# Fitting an antibody to an FeS cluster biogenesis protein

How does an antibody grip a surface that is partly oily and partly polar? This site, on a bacterial FeS cluster biogenesis domain-containing protein, combines a helix with strands bearing methionine, phenylalanine and valine. Nonpolar groups favor burial, while polar groups shut away from water need hydrogen-bond partners.

All structures here are models, and the outcomes are predicted from them rather than measured.

Target: MIEVTETAAQAVMTSAASNECEGMALRIAARREADSGIQYQMGFDDPREGDAAFESNGVTVVVDPLSRPLLNGLVLDFGELEGVVQFVFINPNDSQG

Starting antibody Fv: VH: QVQLVQSGAEVKKPGSSVKVSCKASGGTFKNLAISWVRQAPGQGLEWMGWIIASGGTTNYAQKFQGRVIITADESSNTAYMELNSLKSEDTAVYYCAKTKPGPDSSTGALINFYFDIWGQGTMVTVSS VL: DIVLTQTPLSLPVSLGDQASISCRSSQSLLDSNGNTNLHWYLQKPGQSPKLLIYKVSNRASGVPDRFSGSGSGTDFTLKISRVEAEDLGVYFCSQGLDQSSITFGAGTKLELK

Here is the predicted structure of the unmutated complex.
């Protein structure tokens, strides 16, 4: 289960239009680091065989099989964090937040 | 295909405020990011801030923080820039421009801001 | 703030000349997506700026192929292979890496001798 907040969905749609990626899914990838933190990557992509797909607020999120256990229960938000307007990964599986 | 049409020229006294409008047509307003950029007579370009039209998230240049307010009204497809406490050095042409941000894949921060479509400009003259 | 230094500030040419305009950044403009956030605009007399080149070398829609951009790191160049009258005006480089401090070079005026 992955949730995208309304504000994040609006930012995703603005970014997709700006990058000629309208209609593409949002790919979120995650890898566990040695210090128990999670490193994220995000980008626009088409769904691939083996992906899990989640729809939230009109955004389709795709996740590869290796990332899925690390992203279960993720909420993708959007706003200012530490002075930077950015996508915010709120993840119960992440010790660093 | 998106066009940006700005409100007309303004003459203002020092200490007053100005609110310039920027109406988008020929495309989808809700998917736009809009910046405001000004140009004093005979000078270069100075970025003031941007807004994501949907949701209203803004970012302002440090120089204008506290004096500038950028807003968007989705129902009228119009963005606004209000500049308060005007001084003679605020005399400039004010442009709105369509801005094309995207996320940094590693951090999720919005990056890569450039302006592909510009409004016609609004001259604001501040004279005592 | 990221400072962009353009040279020259004035570039007198004859029609048909090759023209070259330099922009130097106070720091790298490379982002983690692999894009370099350096852009070029042309402002013709009495007009709004128009996007010419984005991300160093990509021509905006409708921009003739006589315009080319190049560079890496902190040093960037805009070239016009054969200057036409419609190319006259002021050229600005800009960086869009810093979301809170988008900046422009001072401009290069391309004008007839």
């Amino acid at each position: 289960m992955i949730e995208v907040t309304e504000t994040a969905a609006q930012a995703v749609m603005t970014s997709a239009a700006s990058n000629e990626c309208e209609g593409m899914a949002l790919r979120i990838a995650a890898r566990r680091e040695a210090d128990s933190g999670i490193q994220y990557q995000m980008g626009f992509d088409d769904p691939r065989e083996g992906d899990a797909a989640f729809e939230s607020n009109g955004v389709t999120v795709v996740v590869d099989p290796l990332s899925r256990p690390l992203l279960n229960g993720l909420v993708l938000d959007f706003g200012e964090l530490e002075g930077v307007v950015q996508f915010v990964f709120i993840n119960p599986n992440d010790s660093q937040g | 295909q998106v066009q940006l049409v700005q409100s007309g020229a303004e003459v203002k006294k020092p200490g007053s405020s100005v609110k310039v409008s920027c109406k988008a047509s020929g495309g989808t307003f809700k998917n736009l990011a809009i910046s405001w950029v000004r140009q004093a007579p005979g000078q270069g370009l100075e970025w003031m801030g941007w807004i994501i039209a949907s949701g209203g998230t803004t970012n302002y240049a440090q120089k204008f923080q506290g004096r500038v307010i950028i807003t968007a009204d989705e129902s009228s497809n119009t963005a606004y820039m209000e500049l308060n406490s005007l001084k003679s050095e605020d005399t400039a042409v004010y442009y709105c421009a369509k801005t094309k941000p995207g996320p940094d894949s590693s951090t999720g921060a919005l990056i890569n801001f450039y302006f592909d479509i510009w409004g016609q400009g609004t001259m604001v003259t501040v004279s005592s | 703030d990221i400072v962009l230094t353009q040279t020259p500030l004035s570039l007198p040419v004859s029609l048909g000349d090759q023209a070259s305009i330099s922009c130097r950044s106070s720091q790298s403009l490379l982002d983690s997506n692999g894009n370099t956030n350096l852009h070029w605009y042309l402002q013709k007399p009495g007009q709004s700026p128009k996007l010419l080149i984005y991300k160093v070398s990509n021509r905006a829609s409708g921009v003739p192929d006589r315009f080319s951009g190049s560079g890496s790191g902190t040093d960037f160049t805009l070239k016009i292979s054969r200057v036409e009258a419609e190319d006259l005006g002021v050229y600005f480089c800009s960086q869009g890496l810093d979301q809170s401090s988008i900046t422009f070079g001072a401009g290069t005026k391309l004008e007839l001798k």

Numbering runs sequentially along each chain, not by an antibody convention. Each trial modifies the baseline, the best design so far.

## Trial 1

Q: Heavy-chain Thr57 rests against target Phe78 and Val85. Light-chain Gln99 contacts target Val84 and Val85, hydrogen-bonding to the latter's backbone. Should T57L and Q99M go into affinity maturation?

A: No; predicted binding falls sharply, and no reliable complex emerges. Methionine cannot replace glutamine's hydrogen bond, and leucine may crowd its neighbors, so either could be responsible.

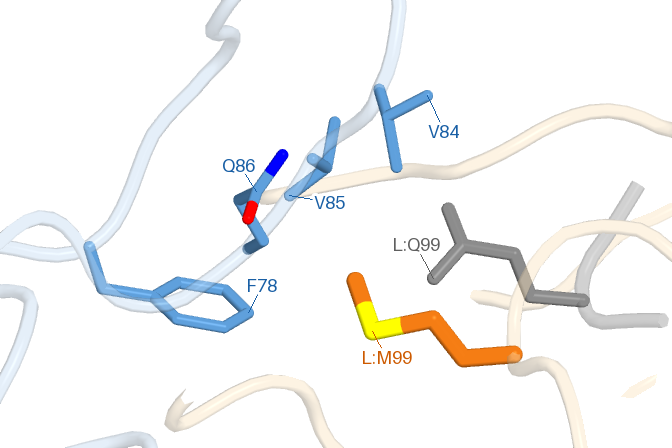
Light-chain Q99M near target Phe78 and Val84 to Gln86, with the old side chain gray, the new orange and target residues blue. The close-ups each come from a single predicted structure, whose polar contacts are dashed; some don't hold up in repeat predictions, and the text doesn't count them.

## Trial 2

Q: Heavy-chain Ala109, in CDR-H3, grazes target Val84, Val85 and Gln86. Would A109F be expected to mature affinity?

A: No, it severely erodes predicted affinity, leaving the binding arrangement uncertain. Both flanking residues hydrogen-bond to the target's backbone, and a bulky ring probably disrupts that close approach.

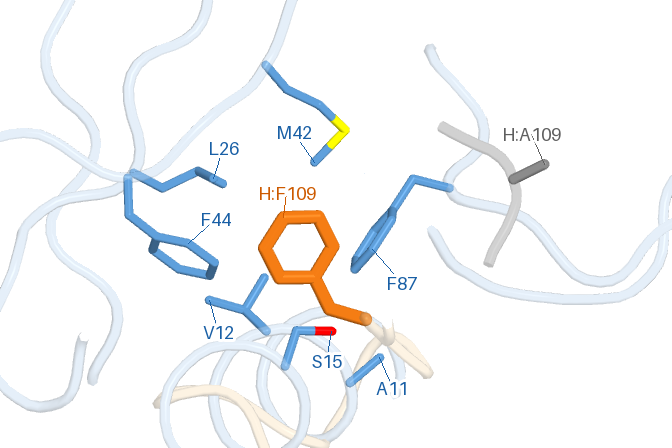
Heavy-chain A109F, overlaid on the earlier pose, near target Ser15, Leu26, Met42, Phe44 and Phe87.

## Trial 3

Q: Heavy-chain Lys100 leans on target Ser18 and hydrogen-bonds to its backbone. Heavy-chain Leu110 contacts target Phe78 and pairs backbones with Val85. Is the K100L, L110V variant predicted to bind better?

A: No, far worse, with no dependable placement. Leucine lacks lysine's amine, and valine has less reach than leucine; either loss might matter.

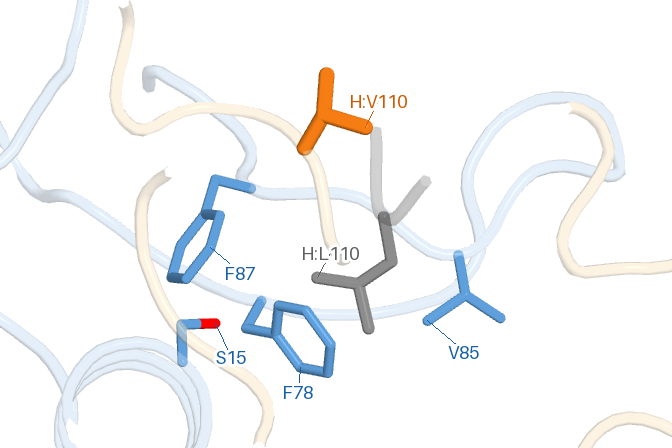
Heavy-chain L110V, overlaid on the earlier pose, near target Ser15, Phe78, Val85 and Phe87.

## Trial 4

Q: Heavy-chain Pro103 lies against target Met42 and Phe87, and heavy-chain Ser105 pairs backbones with Met42. Which way does predicted binding move with P103F and S105R?

A: Upward, and both swaps enter the baseline. Phe103 keeps proline's partners and adds target Ser15, Gly43 and Phe44, while Arg105 retains the backbone bond. The ring plausibly fills a largely nonpolar hollow, though neither swap is tested alone.

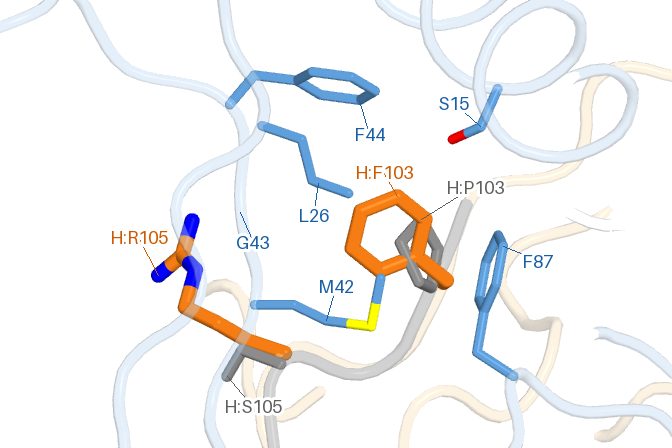
Heavy-chain P103F and S105R with target Ser15, Leu26, Met42, Gly43, Phe44 and Phe87.

## Trial 5

Q: Heavy-chain Ala109 skims the target's Val84 to Gln86 stretch, where light-chain Gln99 hydrogen-bonds. Should A109S and Q99V advance to affinity maturation?

A: No; they seem to undermine modeled binding badly, and the complex becomes uncertain. Valine cannot make glutamine's bond, and serine's hydroxyl may lack a partner.

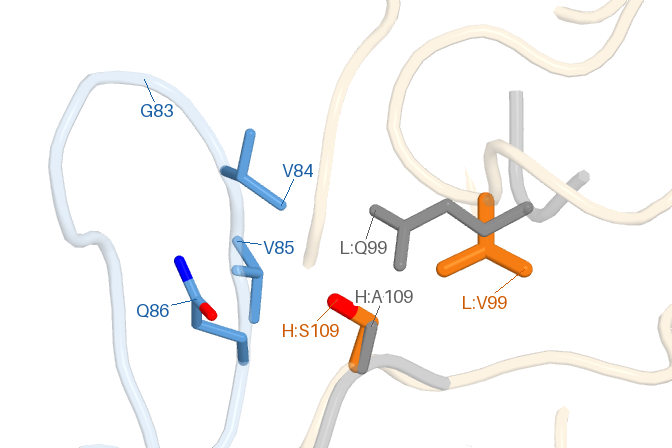
Light-chain Q99V and heavy-chain A109S beside target Gly83 to Gln86.

## Trial 6

Q: Heavy-chain Thr107 brushes target Gln86 and Phe87. Would T107Y count as affinity-maturing?

A: No, it lowers predicted affinity. Tyrosine makes the same marginal contacts, so its ring finds nothing new, but the contacts do not explain the decline.

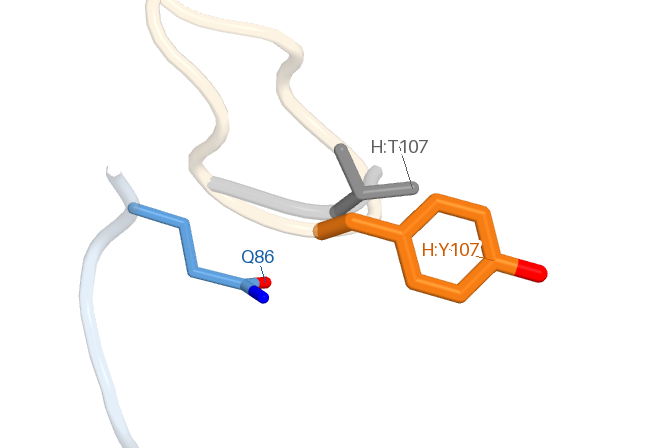
Heavy-chain T107Y beside target Gln86.

## Trial 7

Q: Heavy-chain Asn31 hydrogen-bonds through its backbone to target Thr14, and heavy-chain Arg105 pairs backbones with target Met42. Is the N31D, R105I variant predicted to be the better binder?

A: No, worse. Both bonds survive, and heavy-chain Ser54 gains one to target Gln10, so the contacts offer no explanation. Both swaps make the antibody more negative, which may not suit this acidic target.

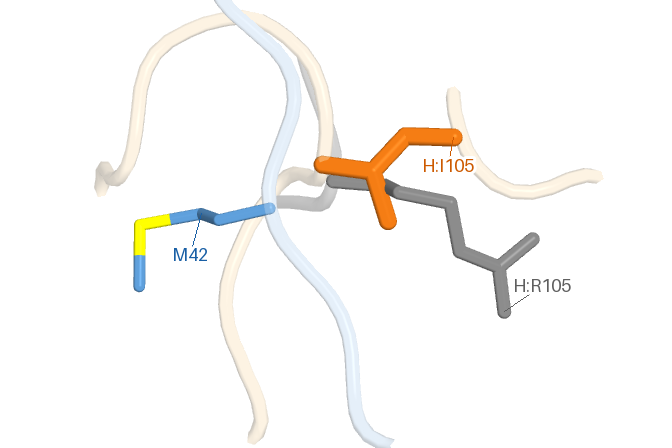
Heavy-chain R105I beside target Met42.

## Trial 8

Q: Heavy-chain Ala109 lightly meets target Val84 to Gln86, and light-chain Gln99 bonds to Val85's backbone. Where does predicted binding go with A109G and Q99Y?

A: Steeply downward, without a trustworthy complex. Glycine may loosen the loop, and tyrosine may not fit glutamine's place. Every Gln99 replacement so far fares badly, but always alongside another swap.

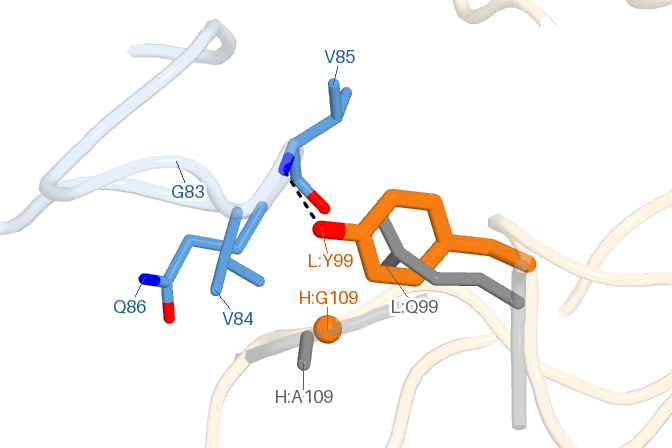
Light-chain Q99Y and heavy-chain A109G beside target Gly83 to Gln86.

## Trial 9

Q: Heavy-chain Phe103 nestles among target Ser15, Met42 to Phe44, and Phe87. Heavy-chain Leu110 contacts target Phe78 and pairs backbones with Val85. Should F103T and L110K go forward?

A: No; predicted binding collapses, and the model cannot place the antibody reliably. Threonine probably underfills the hollow, while lysine brings charge to an oily patch. Either could suffice.

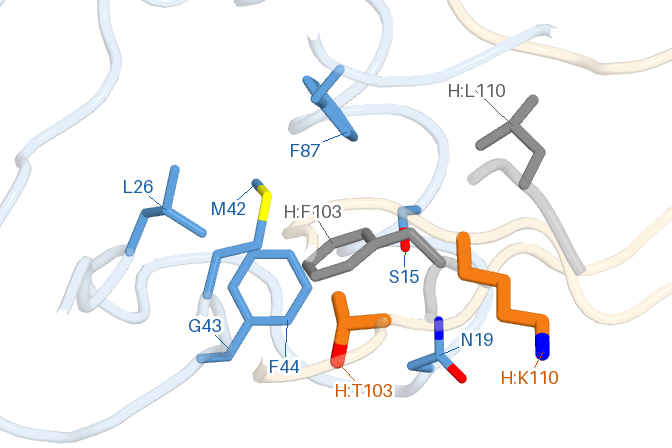
Heavy-chain F103T and L110K, overlaid on the earlier pose, near target Ser15, Met42, Phe44 and Phe87.

## Trial 10

Q: Heavy-chain Asn59 just reaches target Val85, and heavy-chain Ser106 skirts target Tyr40 and Gln41. Would N59M with S106N be expected to mature affinity?

A: Yes, predicted affinity rises, and both join the baseline. Asn106 hydrogen-bonds to target Gln41, while Met59 only brushes Gly83 and Val85. The longer reach of asparagine's amide is a plausible cause, though methionine may contribute.

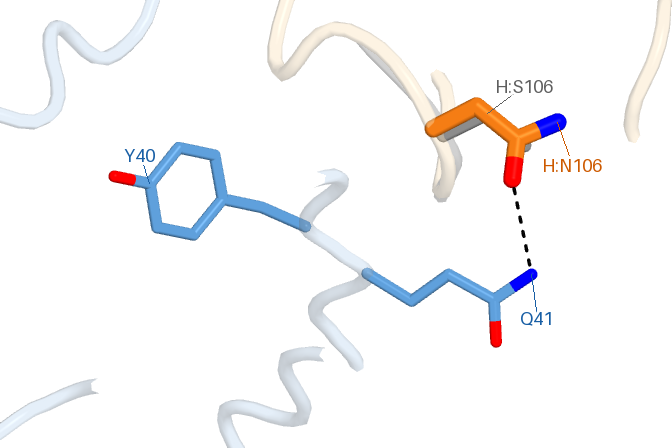
Heavy-chain S106N with target Tyr40 and Gln41.

## Trial 11

Q: Heavy-chain Asn31, in CDR-H1, now rests on target Met13. Is N31S predicted to bind better?

A: No, comparably, so the baseline stays. Ser31 instead bonds through its backbone to target Thr14. Heavy-chain Ile52 loses target Phe78, and heavy-chain Gly55 loses its bond to target Gln10. These contacts appear able to shift at little net cost.

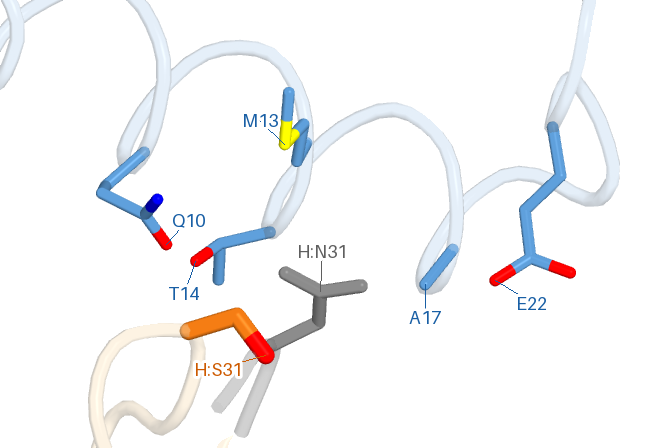
Heavy-chain N31S near target Gln10, Met13, Thr14 and Ala17.

## Trial 12

Q: Heavy-chain Ser54 sits against target Gln10, and heavy-chain Asn106 hydrogen-bonds to target Gln41. Which direction does modeled binding take with S54Q and N106V?

A: Downward. Gln54 still meets Gln10, but Val106 merely grazes target Gln39 to Gln41, and heavy-chain Ile52 slips off target Phe78. Losing the Gln41 bond is a likely, though unisolated, cause.

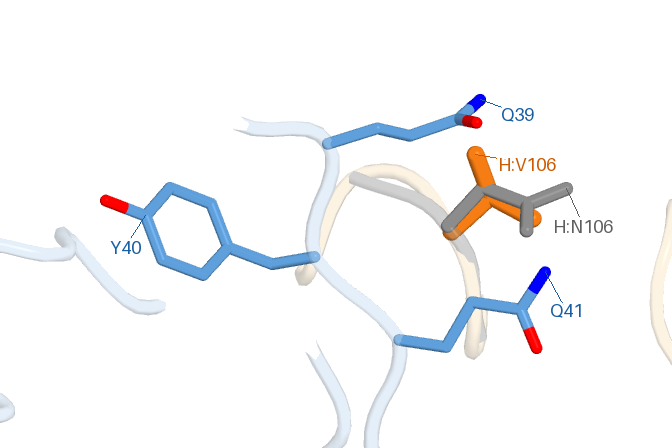
Heavy-chain N106V beside target Gln39, Tyr40 and Gln41.

## Trial 13

Q: Heavy-chain Lys30 has no lasting target contact, while heavy-chain Trp50 covers target Val85. Should K30Y and W50L enter affinity maturation?

A: No; they seem to weaken predicted binding. Tyr30 settles against target Gln10 and Met13, and heavy-chain Met59 closes on Val85, but Leu50 loses touch with the target. The gains perhaps cannot replace tryptophan's broad ring.

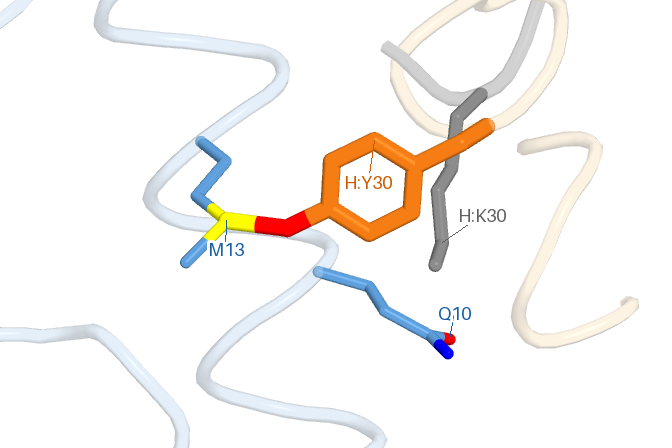
Heavy-chain K30Y with target Gln10 and Met13.

## Trial 14

Q: Heavy-chain Ile52, in CDR-H2, leans against target Phe78. Would I52T be considered affinity-maturing?

A: No, it erodes predicted affinity. Thr52 holds no consistent contact. Heavy-chain Asn31 also leaves target Met13, and heavy-chain Gly55 and Pro101 lose backbone bonds to target Gln10 and Asn19. A hydroxyl probably suits this nonpolar spot poorly.

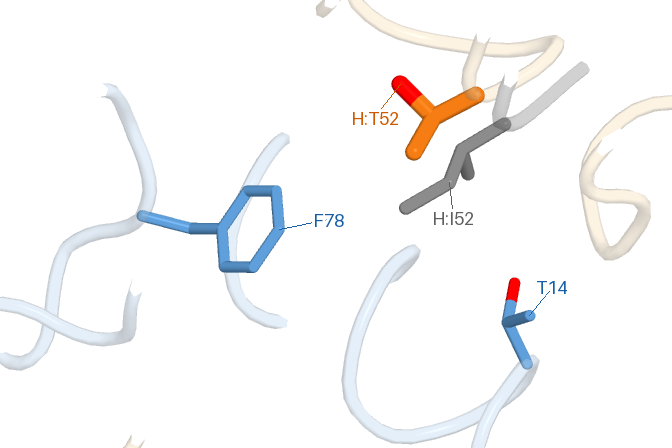
Heavy-chain I52T near target Thr14 and Phe78.

## Trial 15

Q: Heavy-chain Pro101 touches target Thr14 and hydrogen-bonds through its backbone to Asn19. Is P101M predicted to be the better binder?

A: Yes, and it becomes the baseline. Met101 gives up Thr14, but its backbone bonds to both Ser18 and Asn19. Proline lacks a backbone NH, so the gain may come from freeing that donor more than from methionine's side chain.

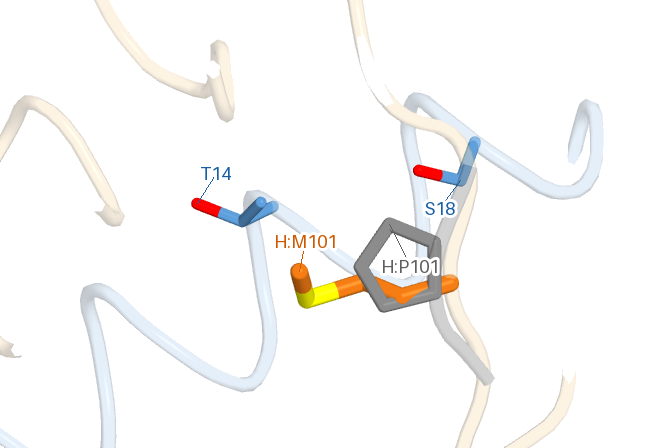
Heavy-chain P101M near target Thr14 and Ser18.

## Trial 16

Q: Heavy-chain Ile52 now bridges target Thr14 and Phe78. Which way does predicted binding move with I52V?

A: Nowhere; it stays about flat, and the baseline stands. Val52 keeps Thr14 but loses Phe78. Similarly sized threonine did harm on the previous baseline, suggesting that nonpolar character matters more than reach.

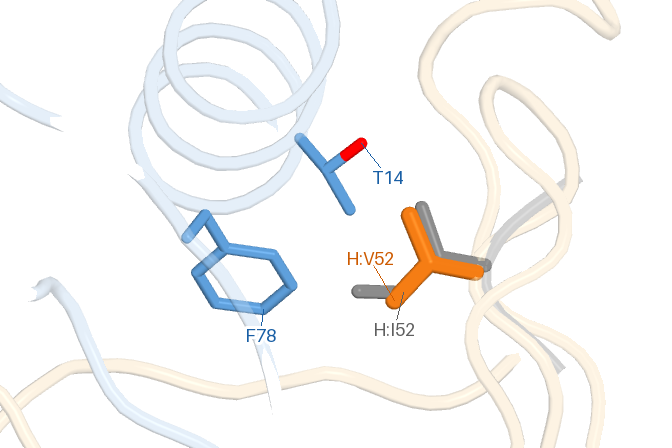
Heavy-chain I52V near target Thr14 and Phe78.

## Trial 17

Q: Heavy-chain Ser54 adjoins target Gln10. Should S54N go into affinity maturation?

A: It is optional; predicted binding seems unaffected, and the baseline keeps serine. Asn54 makes the same contact, so either small polar residue apparently serves.

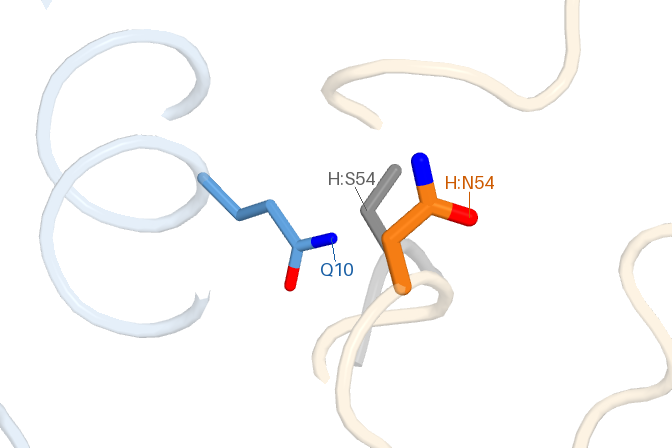
Heavy-chain S54N beside target Gln10.

## What the target wants

The best design comes from trial 15. It carries heavy-chain N59M, P101M, P103F, S105R and S106N, has a confidently modeled interface, and is predicted to bind far better than the start.

Final design: VH: QVQLVQSGAEVKKPGSSVKVSCKASGGTFKNLAISWVRQAPGQGLEWMGWIIASGGTTMYAQKFQGRVIITADESSNTAYMELNSLKSEDTAVYYCAKTKMGFDRNTGALINFYFDIWGQGTMVTVSS VL: DIVLTQTPLSLPVSLGDQASISCRSSQSLLDSNGNTNLHWYLQKPGQSPKLLIYKVSNRASGVPDRFSGSGSGTDFTLKISRVEAEDLGVYFCSQGLDQSSITFGAGTKLELK

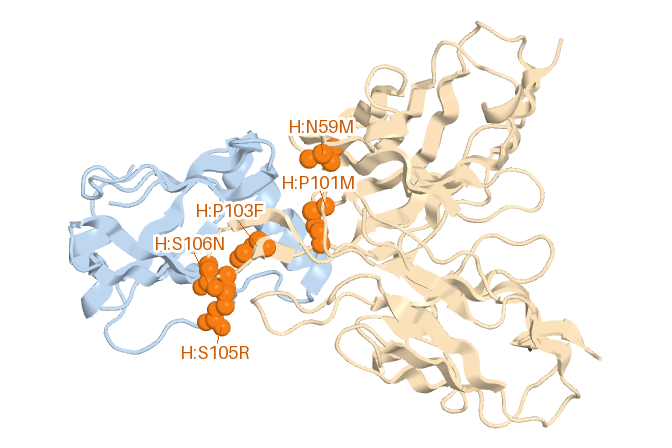
The final complex, with the target pale blue, the antibody pale orange and changed side chains as orange spheres.

The predictions favor a CDR-H3 that combines backbone pairing with nonpolar packing. Heavy-chain positions 105, 108 and 110 bond to the backbones of target Met42, Phe87 and Val85. Between them, the preferred heavy-chain residues are aromatic Phe103 against target Met42, Phe44 and Phe87, polar Asn106 for target Gln41, and small Ala109. At the target's helix, they favor heavy-chain Lys100 and methionine over proline at 101, engaging Ser18 and Asn19.

Around target Phe78 and Val85, they favor retaining heavy-chain Trp50, Thr57 and Leu110, isoleucine or valine at heavy-chain 52, and light-chain Gln99 with its hydrogen-bonding amide. Many of these preferences rest on paired swaps and remain tentative. Heavy-chain 31 and 54 accept either serine or asparagine.

The clearest things to avoid, each predicted from a single swap, are aromatic bulk at heavy-chain 107 or 109 and polar threonine at heavy-chain 52.